# Substitutions in an antibody Fv directed at a bacterial RNA-binding protein

Target, a bacterial RNA-binding protein or one domain of it: MWESIGSLVPKSVQKAGISKSISDAMVCEEFDKIAAHILGAAASKCRAVYLKDHTLWVAVLSNSVSSELKMYEQDILKALVERFGENHVSSLRFMI

Starting Fv, with heavy (HC) and light (LC) chains each numbered sequentially: VH: QVQLVQSGAEVKKPGASVKVSCKASGYDFYYSIFHWVRQAPGQGLEWMGRIMVVAGITKYAPRLQDRVTMTRDTSTSTVYMELSSLRSEDTAVYYCARQQSFSPDYWGQGTTVTVSS VL: DVVMTQSPLSLPVTLGQPASISCKSSQSLVDSEGTTYLNWFQQRPGQSPRRLIYWASELSSGVPDRFSGSGSGTDFTLKISRVEAEDVGVYYCMQRKQQPFTFGQGTRLEIK

A model of the two together, with the target as the first chain:
């Protein structure tokens, strides 16, 4: 029955999926809050924009900010996955 | 204004454990990142690790990872560093520091831990 | 671990004169994007450390502009253009390109 439990994780995602645009906005907001504490004042140089195909796209205005976020990328992703589930967000991508 | 207040000085015997607390005030604790840095008497600074409060995500210095545990309590806005199997070499001032703009910037007052036989 | 080596370890300076502290890393601190992961910290007597400089050359908020940082790759310098009495203390460089983050052994600045 362990396979059934793994299959049932999507039930909580399915219930939230009716409000996908709200859930996507919550993921973006969560990223921005985490990034603000990594970057401090430089957080004005990045913003989560949208989720597409389980990838959160982040606009970045500075190479140094991009480098800093990439240093924390796996930790940020772990935090997002723990809160929202892999079926909602599974990777990050930074756009310059 | 951000303040980091650490627990008081401790005297321990070799083989014991110590748990140092660091209480934060004046900001959004849940999304904060805290570092722990220690300084042996007359010595330089040694990074021990850090904790991202959200989800309790930690990274430890490899030399200490078998003996150090960092935790947090969001209800009291407090982070903890516990060091086990203490040795005389662990005698130091232990600092917590909140990350600001990529690295530790706001530091607590330090906690003196003395390990003596 | 990345080894950080400071020189000199002791730096007596006449008040009002410039001071220069060197820091060398055992590996390059510059990534492929050009970001340099070198910080400078100051620890005044009896106080906690405070950050002076990040990204090798950027002053932290509230740090006087008589402090400056330079260098790239493996060689870095902290300069104080005109030493004041409040500058007494120990100065540390730190790398954070890779974990564990590591500090130099410190340079003690004294007025003499």
């Amino acid at each position: 029955m362990w396979e059934s439990i793994g299959s049932l994780v999507p039930k909580s995602v399915q219930k939230a999926g009716i409000s996908k645009s709200i859930s996507d906005a919550m993921v973006c907001e969560e990223f921005d809050k985490i990034a603000a504490h990594i970057l401090g004042a430089a957080a004005s140089k990045c913003r989560a924009v949208y989720l597409k195909d389980h990838t959160l796209w982040v606009a970045v205005l500075s190479n140094s900010v991009s480098s800093e976020l990439k240093m924390y990328e796996q930790d940020i992703l772990k935090a997002l996955v723990e809160r929202f589930g892999e079926n909602h967000v599974s990777s990050l991508r930074f756009m310059i | 204004q951000v303040q980091l207040v650490q627990s008081g000085a401790e005297v321990k015997k070799p083989g014991a454990s110590v748990k140092v607390s660091c209480k934060a005030s004046g900001y959004d604790f849940y999304y904060s990142i805290f570092h722990w840095v220690r300084q042996a008497p007359g010595q330089g600074l040694e990074w021990m690790g850090r904790i991202m409060v959200v989800a309790g995500i930690t990274k430890y210095a490899p030399r200490l990872q078998d003996r150090v545990t960092m935790t947090r309590d969001t209800s009291t806005s407090t982070v903890y560093m516990e060091l086990s199997s203490l040795r005389s070499e662990d005698t130091a001032v232990y600092y917590c520091a909140r990350q600001q703009s990529f690295s530790p910037d706001y530091w607590g007052q330090g906690t003196t831990v003395t390990v003596s036989s | 671990d990345v080894v950080m080596t400071q020189s000199p370890l002791s730096l007596p300076v006449t008040l009002g004169q410039p001071a220069s502290i060197s820091c060398k890393s055992s590996q390059s601190l510059v990534d492929s994007e050009g970001t340099t992961y070198l910080n400078w910290f100051q620890q005044r007597p009896g106080q906690s450390p405070r950050r002076l400089i990040y990204w090798a050359s950027e002053l932290s908020s509230g740090v006087p502009d008589r402090f400056s940082g330079s260098g790239s790759g493996t060689d870095f310098t902290l300069k104080i253009s005109r030493v004041e009495a409040e500058d007494v203390g120990v100065y540390y460089c730190m790398q954070r390109k890779q974990q564990p983050f590591t500090f130099g052994q410190g340079t003690r600045l004294e007025i003499k």

All structures and binding changes were computed from modelled interfaces, not measured.

## Design 1: HC Y31E/R50L/M52Y

HC Tyr31 had hydrogen-bonded to target Glu30 and packed against Glu30, Lys33, Ile34 and His37. HC Arg50 had formed a salt bridge with target Asp75, which HC Met52 also touched. Computed binding fell sharply from the starting baseline. None of the new residues could be placed reliably, but losing both aromatic packing and a charge pair was a plausible cause.

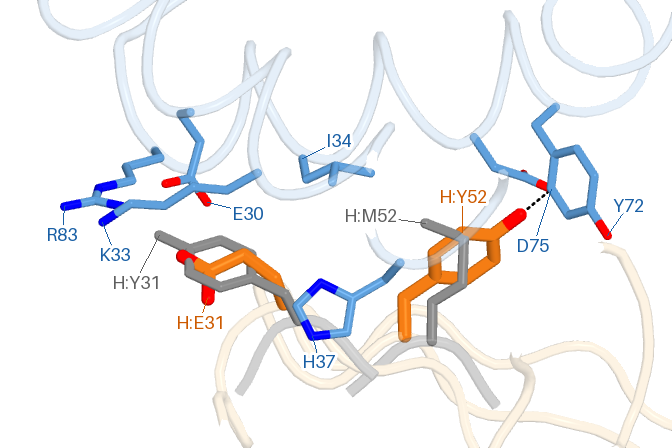
HC Y31E/M52Y near target Glu30, His37 and Asp75, with old side chains gray, new ones orange and target residues blue. Throughout, dashed lines are the polar contacts of just the one model drawn; the description keeps to bonds found in a majority of the models.

## Design 2: HC Y31I and LC D31F

Isoleucine replaced HC Tyr31 on the target's Glu30–His37 stretch, and phenylalanine replaced LC Asp31, a hydrogen-bond partner of target Ser67. The predicted effect was strongly negative. Both new side chains had uncertain positions, and neither could have supplied the original hydrogen bonds.

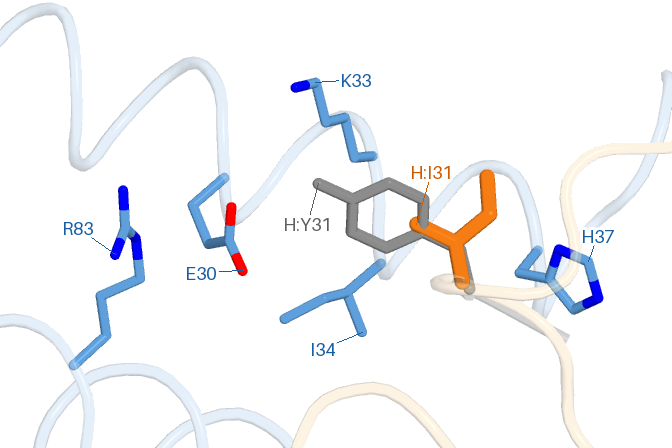
HC Y31I beside target Glu30, Lys33, Ile34 and His37.

## Design 3: LC E33L/K97R

LC Glu33 had only grazed target Asn63 and Ser67, as LC Lys97 had target Met71. The variant was a better predicted binder and became the baseline. LC Leu33 packed against Asn63 while LC Arg97 stayed peripheral, suggesting a gain from the leucine, although it was not tested alone.

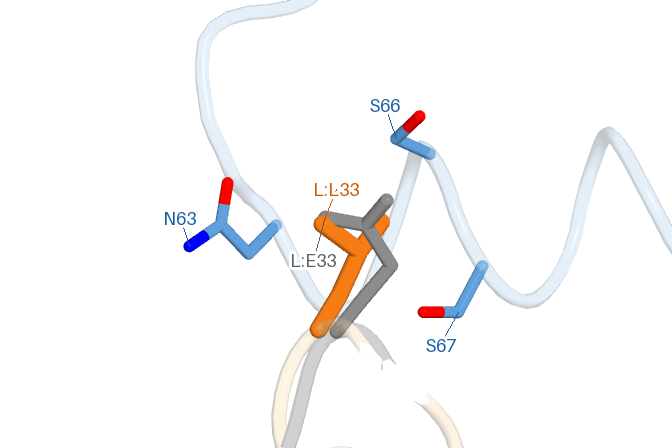
LC E33L beside target Asn63, Ser66 and Ser67.

## Design 4: HC S101H and LC W55T

HC Ser101 had lightly touched target residues Ile38 to Ala41, while LC Trp55 had rested on target Ser64 and hydrogen-bonded to Glu68. The pair was expected to hurt binding. HC His101 packed against target Gly40 and Ala41 and bonded to the Ala41 backbone, but LC Thr55 made no lasting contact. Losing the aromatic ring may have outweighed those gains.

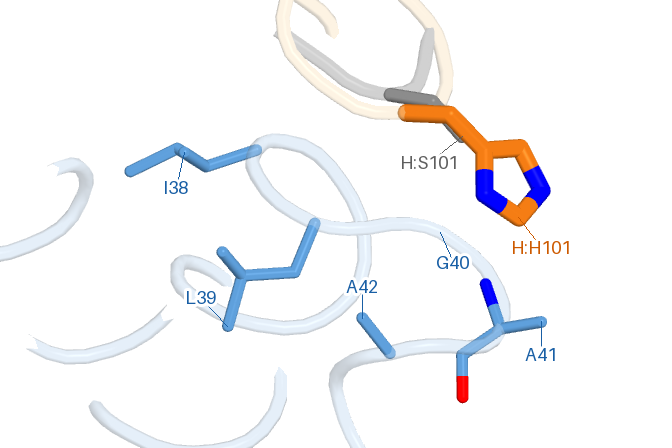
HC S101H beside target residues Ile38 to Ala42.

## Design 5: LC Y37S/R96L

LC Tyr37 had lain against target Met71, and LC Arg96 had formed a salt bridge with target Glu68. Computed binding went down steeply. LC Ser37 had no consistent contact, and LC Leu96 merely brushed Met71. Uncovering the methionine and removing the glutamate's charge partner could both have contributed.

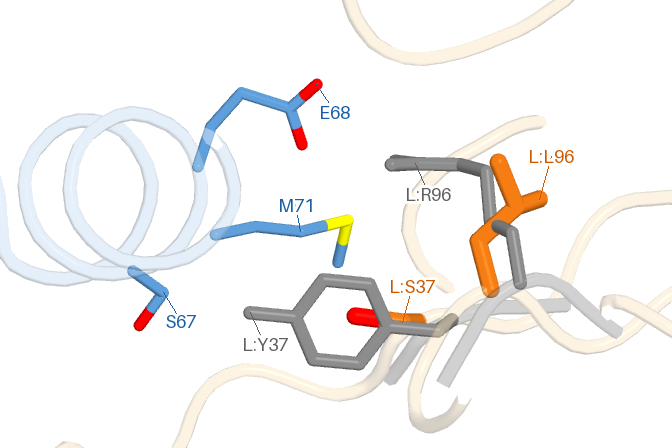
LC Y37S/R96L near target Ser67, Glu68 and Met71.

## Design 6: HC S32T and LC L33H/T35N

HC Ser32 had skimmed target His37, LC Leu33 had packed against target Asn63, and LC Thr35 had touched and hydrogen-bonded to target Ser67. This was a much poorer predicted binder. The first two positions kept their contacts, while LC Asn35 retained the Ser67 bond and added contacts with target Asn63 and Ser64. HC Val54 lost target Ile34, but the contacts did not clearly explain so large a drop.

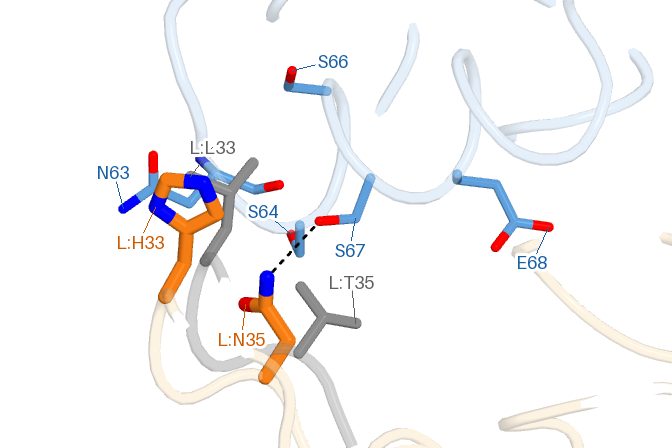
LC L33H/T35N near target Asn63, Ser64 and Ser67.

## Design 7: HC V54P and LC R96Y

HC Val54 had contacted target Ile34 and Ala79, and LC Arg96 had paired with target Glu68. The predicted effect was negative. HC Pro54 scarcely reached either partner, while LC Tyr96 hydrogen-bonded to Glu68 and packed against target Met71. A neutral hydrogen bond may have been a poor substitute for the salt bridge, and looser packing may have added to the cost.

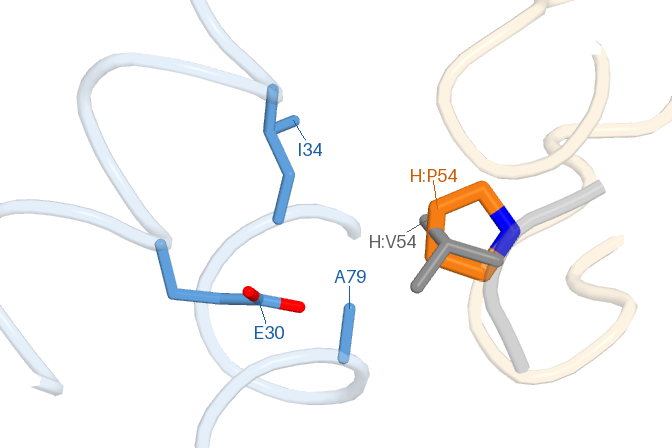
HC V54P near target Glu30, Ile34 and Ala79.

## Design 8: HC Q99F and LC Y37F

HC Gln99 had hydrogen-bonded to target Tyr72, and LC Tyr37 had contacted target Met71. With phenylalanine at both positions, computed binding went up, and both entered the baseline. LC Phe37 packed against target Ser67 as well as Met71. HC Phe99 made no stable target contact, but HC Ile33, Arg50 and Met52 gained packing against target Ile38, Tyr72 and Ile34, respectively, so part of the benefit may have been indirect.

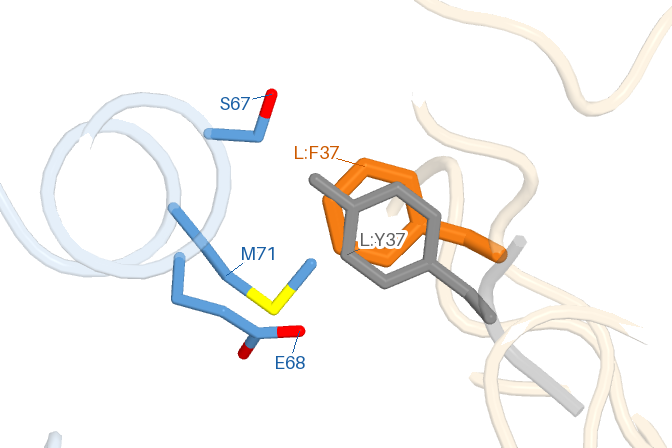
LC Y37F beside target Ser67, Glu68 and Met71.

## Design 9: HC D105H and LC T35S

HC Asp105 had lacked a regular target partner, whereas LC Thr35 had packed against and bonded to target Ser67. Computed binding was essentially unchanged, and the baseline stood. HC His105 remained unengaged, and LC Ser35 kept the hydrogen bond, suggesting that the threonine methyl group was dispensable.

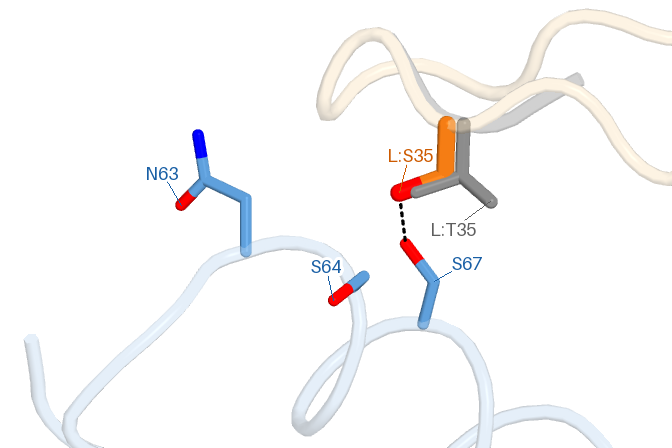
LC T35S beside target Asn63, Ser64 and Ser67.

## Design 10: LC W55F/Q99Y

LC Trp55 had covered target Ser64 and Glu68, hydrogen-bonding to the latter, and LC Gln99 had grazed target Met71. The predicted effect was neutral, and neither substitution was kept. LC Phe55 held only Ser64, while LC Tyr99 packed against Met71. Either a smaller ring sufficed or the two changes offset each other.

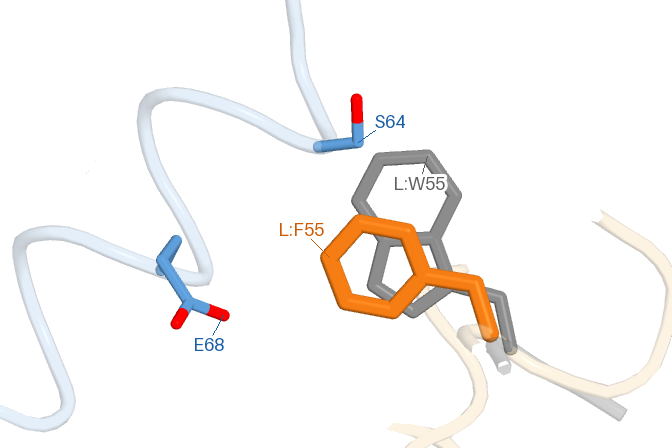
LC W55F beside target Ser64 and Glu68.

## Design 11: HC I33R/S101T

HC Ile33 had sat against target Ile38 and Tyr72, and HC Ser101 had hydrogen-bonded to target Glu68. Predicted binding stayed about level, leaving the baseline in place. Both replacements preserved those contacts, with HC Arg33 adding a bond to Tyr72 and HC Thr101 adding packing against Glu68. The cost of partly burying a charge may have cancelled any gain.

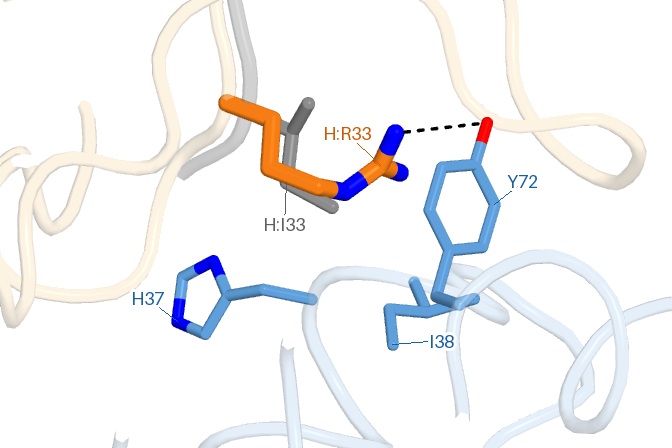
HC I33R near target His37, Ile38 and Tyr72.

## Design 12: HC S32R and LC T35D

HC Ser32 had made marginal contact with target His37, and LC Thr35 had bonded to target Ser67. Computed binding went down. HC Arg32 bonded to the His37 backbone, and LC Asp35 to Ser67 and the target Ser64 backbone, but HC Met52 and Val54 both lost target Ile34. The new bonds perhaps failed to repay that loss and the removal of water from two charged groups.

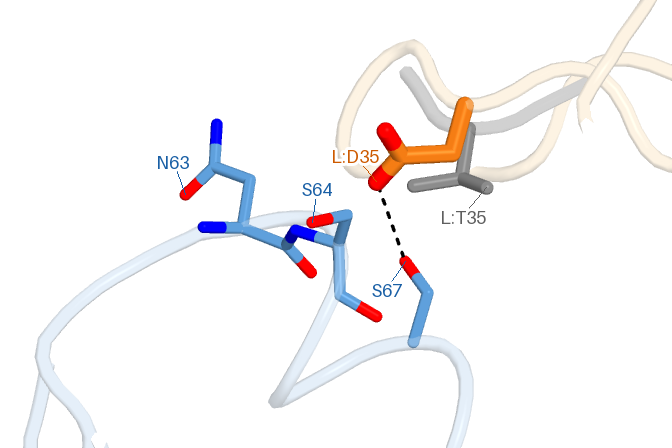
LC T35D beside target Asn63, Ser64 and Ser67.

## Design 13: HC Y30K and LC T35S/Q99L

HC Tyr30 had made no persistent target contact, LC Thr35 had bonded to target Ser67, and LC Gln99 had brushed target Met71. The combination was expected to help binding and became the baseline. LC Ser35 kept its bond, while HC Lys30 and LC Leu99 had no regular partners. Elsewhere, HC Ser101 gained hydrogen bonds to the target Ile38 backbone, and HC Gln100 reached target Gly40. The HC loop carrying them may have seated better, although no single substitution could be credited.

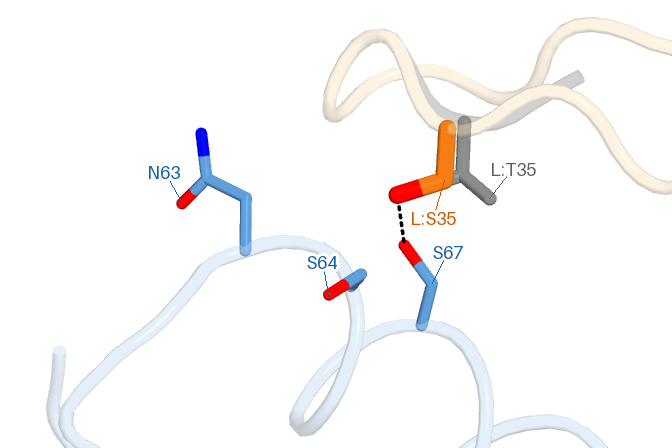
LC T35S with target Asn63, Ser64 and Ser67.

## Design 14: HC D28H/Y31L/A55G

HC Asp28 had touched target His37 and bonded to it through its own backbone, HC Tyr31 had spanned target Glu30 to His37, and HC Ala55 had contacted target Ala79. The predicted effect was large and negative. HC His28 and Gly55 hardly met the target. HC Leu31 kept some packing but lost Glu30 entirely, consistent with a need for tyrosine's reach and hydroxyl, as in designs 1 and 2.

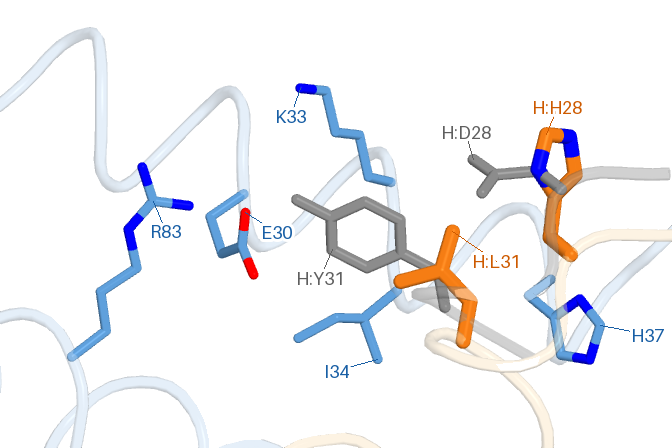
HC D28H/Y31L near target Glu30, Lys33, Ile34 and His37.

## Design 15: HC S101A and LC E58N/S60D

HC Ser101 had hydrogen-bonded to target Glu68 and the Ile38 backbone, while LC Glu58 and Ser60 had no lasting target contacts. Computed binding hardly moved, and the baseline was retained. The LC positions stayed unengaged. HC Ala101 kept the backbone-to-backbone bond with Ile38 and packing against Glu68, implying that the serine hydroxyl added little.

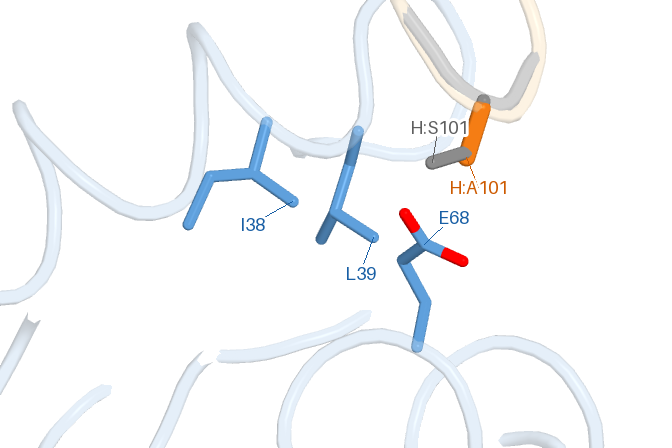
HC S101A beside target Ile38, Leu39 and Glu68.

## Design 16: HC I57V and LC F37S

HC Ile57 had packed against target Asp75, Lys78 and Ala79, and LC Phe37 against target Ser67 and Met71. Shrinking both gave a poorer predicted binder. HC Val57 lost Ala79, LC Ser37 only grazed Met71, and HC Lys59 lost its salt bridge to Asp75. As in design 5, serine was probably too small to replace the ring.

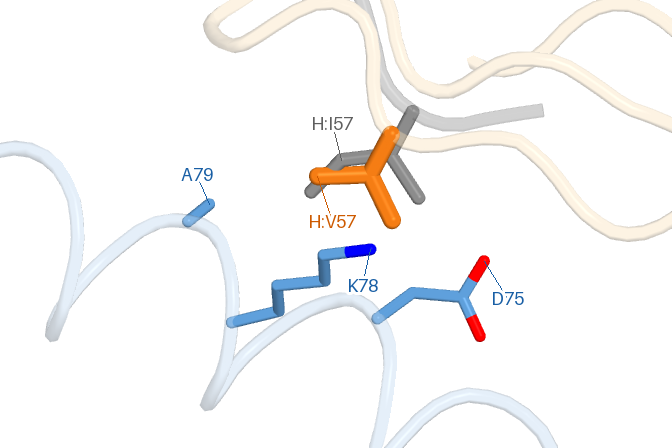
HC I57V beside target Asp75, Lys78 and Ala79.

## Design 17: HC A55N and LC S35Y

HC Ala55 had rested on target Ala79, and LC Ser35 had bonded to target Ser67. Enlarging both was expected to hurt binding severely. HC Asn55 still touched Ala79, while LC Tyr35 spread over target Asn63, Ser64 and Ser67 without the hydrogen bond. HC Met52 and Ile57 lost some packing, suggesting that the added bulk disturbed the wider fit.

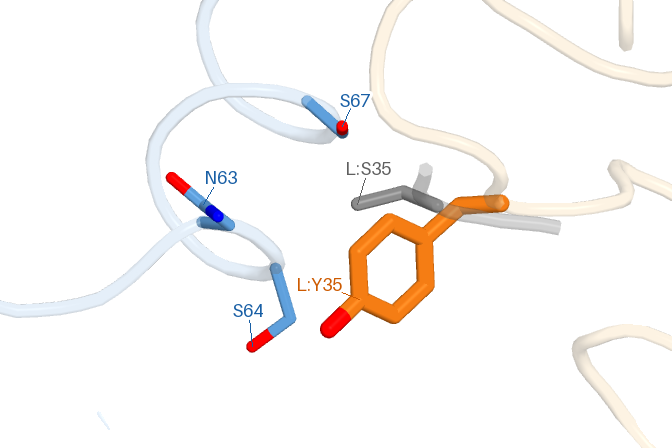
LC S35Y beside target Asn63, Ser64 and Ser67.

## Design 18: HC D28T/M52R and LC R97M

HC Asp28 had engaged target His37, HC Met52 had packed against target Ile34 and Asp75, and LC Arg97 had skimmed target Met71. Computed binding dropped far below the baseline. HC Arg52 formed a salt bridge with Asp75 and bonded to the Met71 backbone, but HC Thr28 and LC Met97 had no stable contacts. The Fv shifted, and HC Tyr31 lost target Glu30 and Lys33, a rearrangement that likely cost more than the new bonds returned.

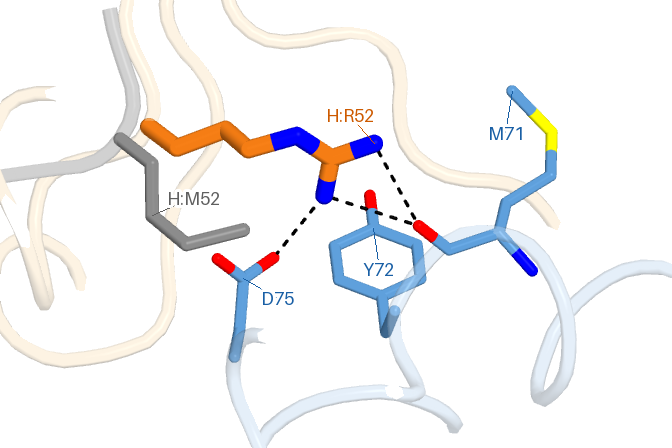
HC M52R near target Met71, Tyr72 and Asp75, with the old binder superimposed on the new pose.

## Final design: HC Y30K/Q99F and LC E33L/T35S/Y37F/K97R/Q99L

Design 13, which included the substitutions of designs 3 and 8, was the best overall. It was a far better predicted binder than the starting Fv, with a confidently modelled interface.

Final sequence: VH: QVQLVQSGAEVKKPGASVKVSCKASGYDFKYSIFHWVRQAPGQGLEWMGRIMVVAGITKYAPRLQDRVTMTRDTSTSTVYMELSSLRSEDTAVYYCARFQSFSPDYWGQGTTVTVSS VL: DVVMTQSPLSLPVTLGQPASISCKSSQSLVDSLGSTFLNWFQQRPGQSPRRLIYWASELSSGVPDRFSGSGSGTDFTLKISRVEAEDVGVYYCMQRRQLPFTFGQGTRLEIK

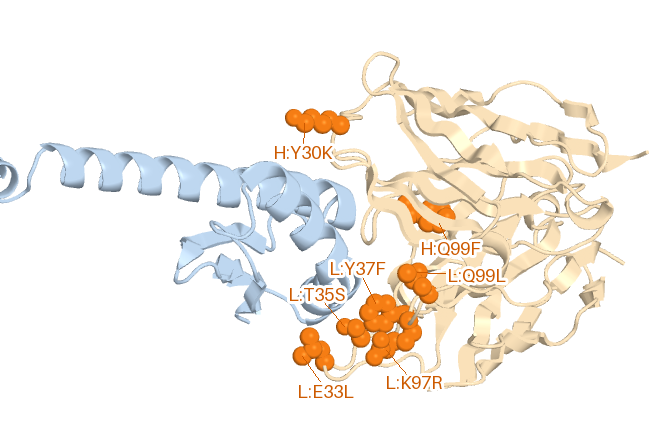
The final complex, with the target pale blue, the binder pale orange and side chains that differ from the start as orange spheres.

## What the predictions favored

Because substitutions always came in groups, the preferences at individual positions were inferred.

On the HC, the predictions favored Tyr31 lying along the target helix from Glu30 to His37, and nonpolar side chains at positions 52, 54, 55 and 57 against target Ile34 and the Asp75–Ala79 stretch. HC Arg50 and Lys59 supplied positive charge for target Asp75. HC residues 100 to 103 hydrogen-bonded to the target backbone between His37 and Ala41, with HC Phe102 packing against target Leu39 and Val65. Small residues (serine, threonine or alanine) suited HC position 101.

On the LC, they favored leucine at 33 against target Asn63, and Asp31 plus serine or threonine at 35 for bonding to target Ser67. Aromatic rings at LC positions 37 and 55 covered target Met71 and Ser64, respectively, and LC Arg96 paired with target Glu68.

The predictions disfavored designs that replaced HC Tyr31, removed the salt-bridging arginines, cut the LC rings down to small polar residues, or placed asparagine, aspartate or tyrosine at LC position 35. Extra polar contacts repeatedly failed to raise computed binding, so the modelled results favored preserving the existing packing and charge pairs over trading them for new bonds.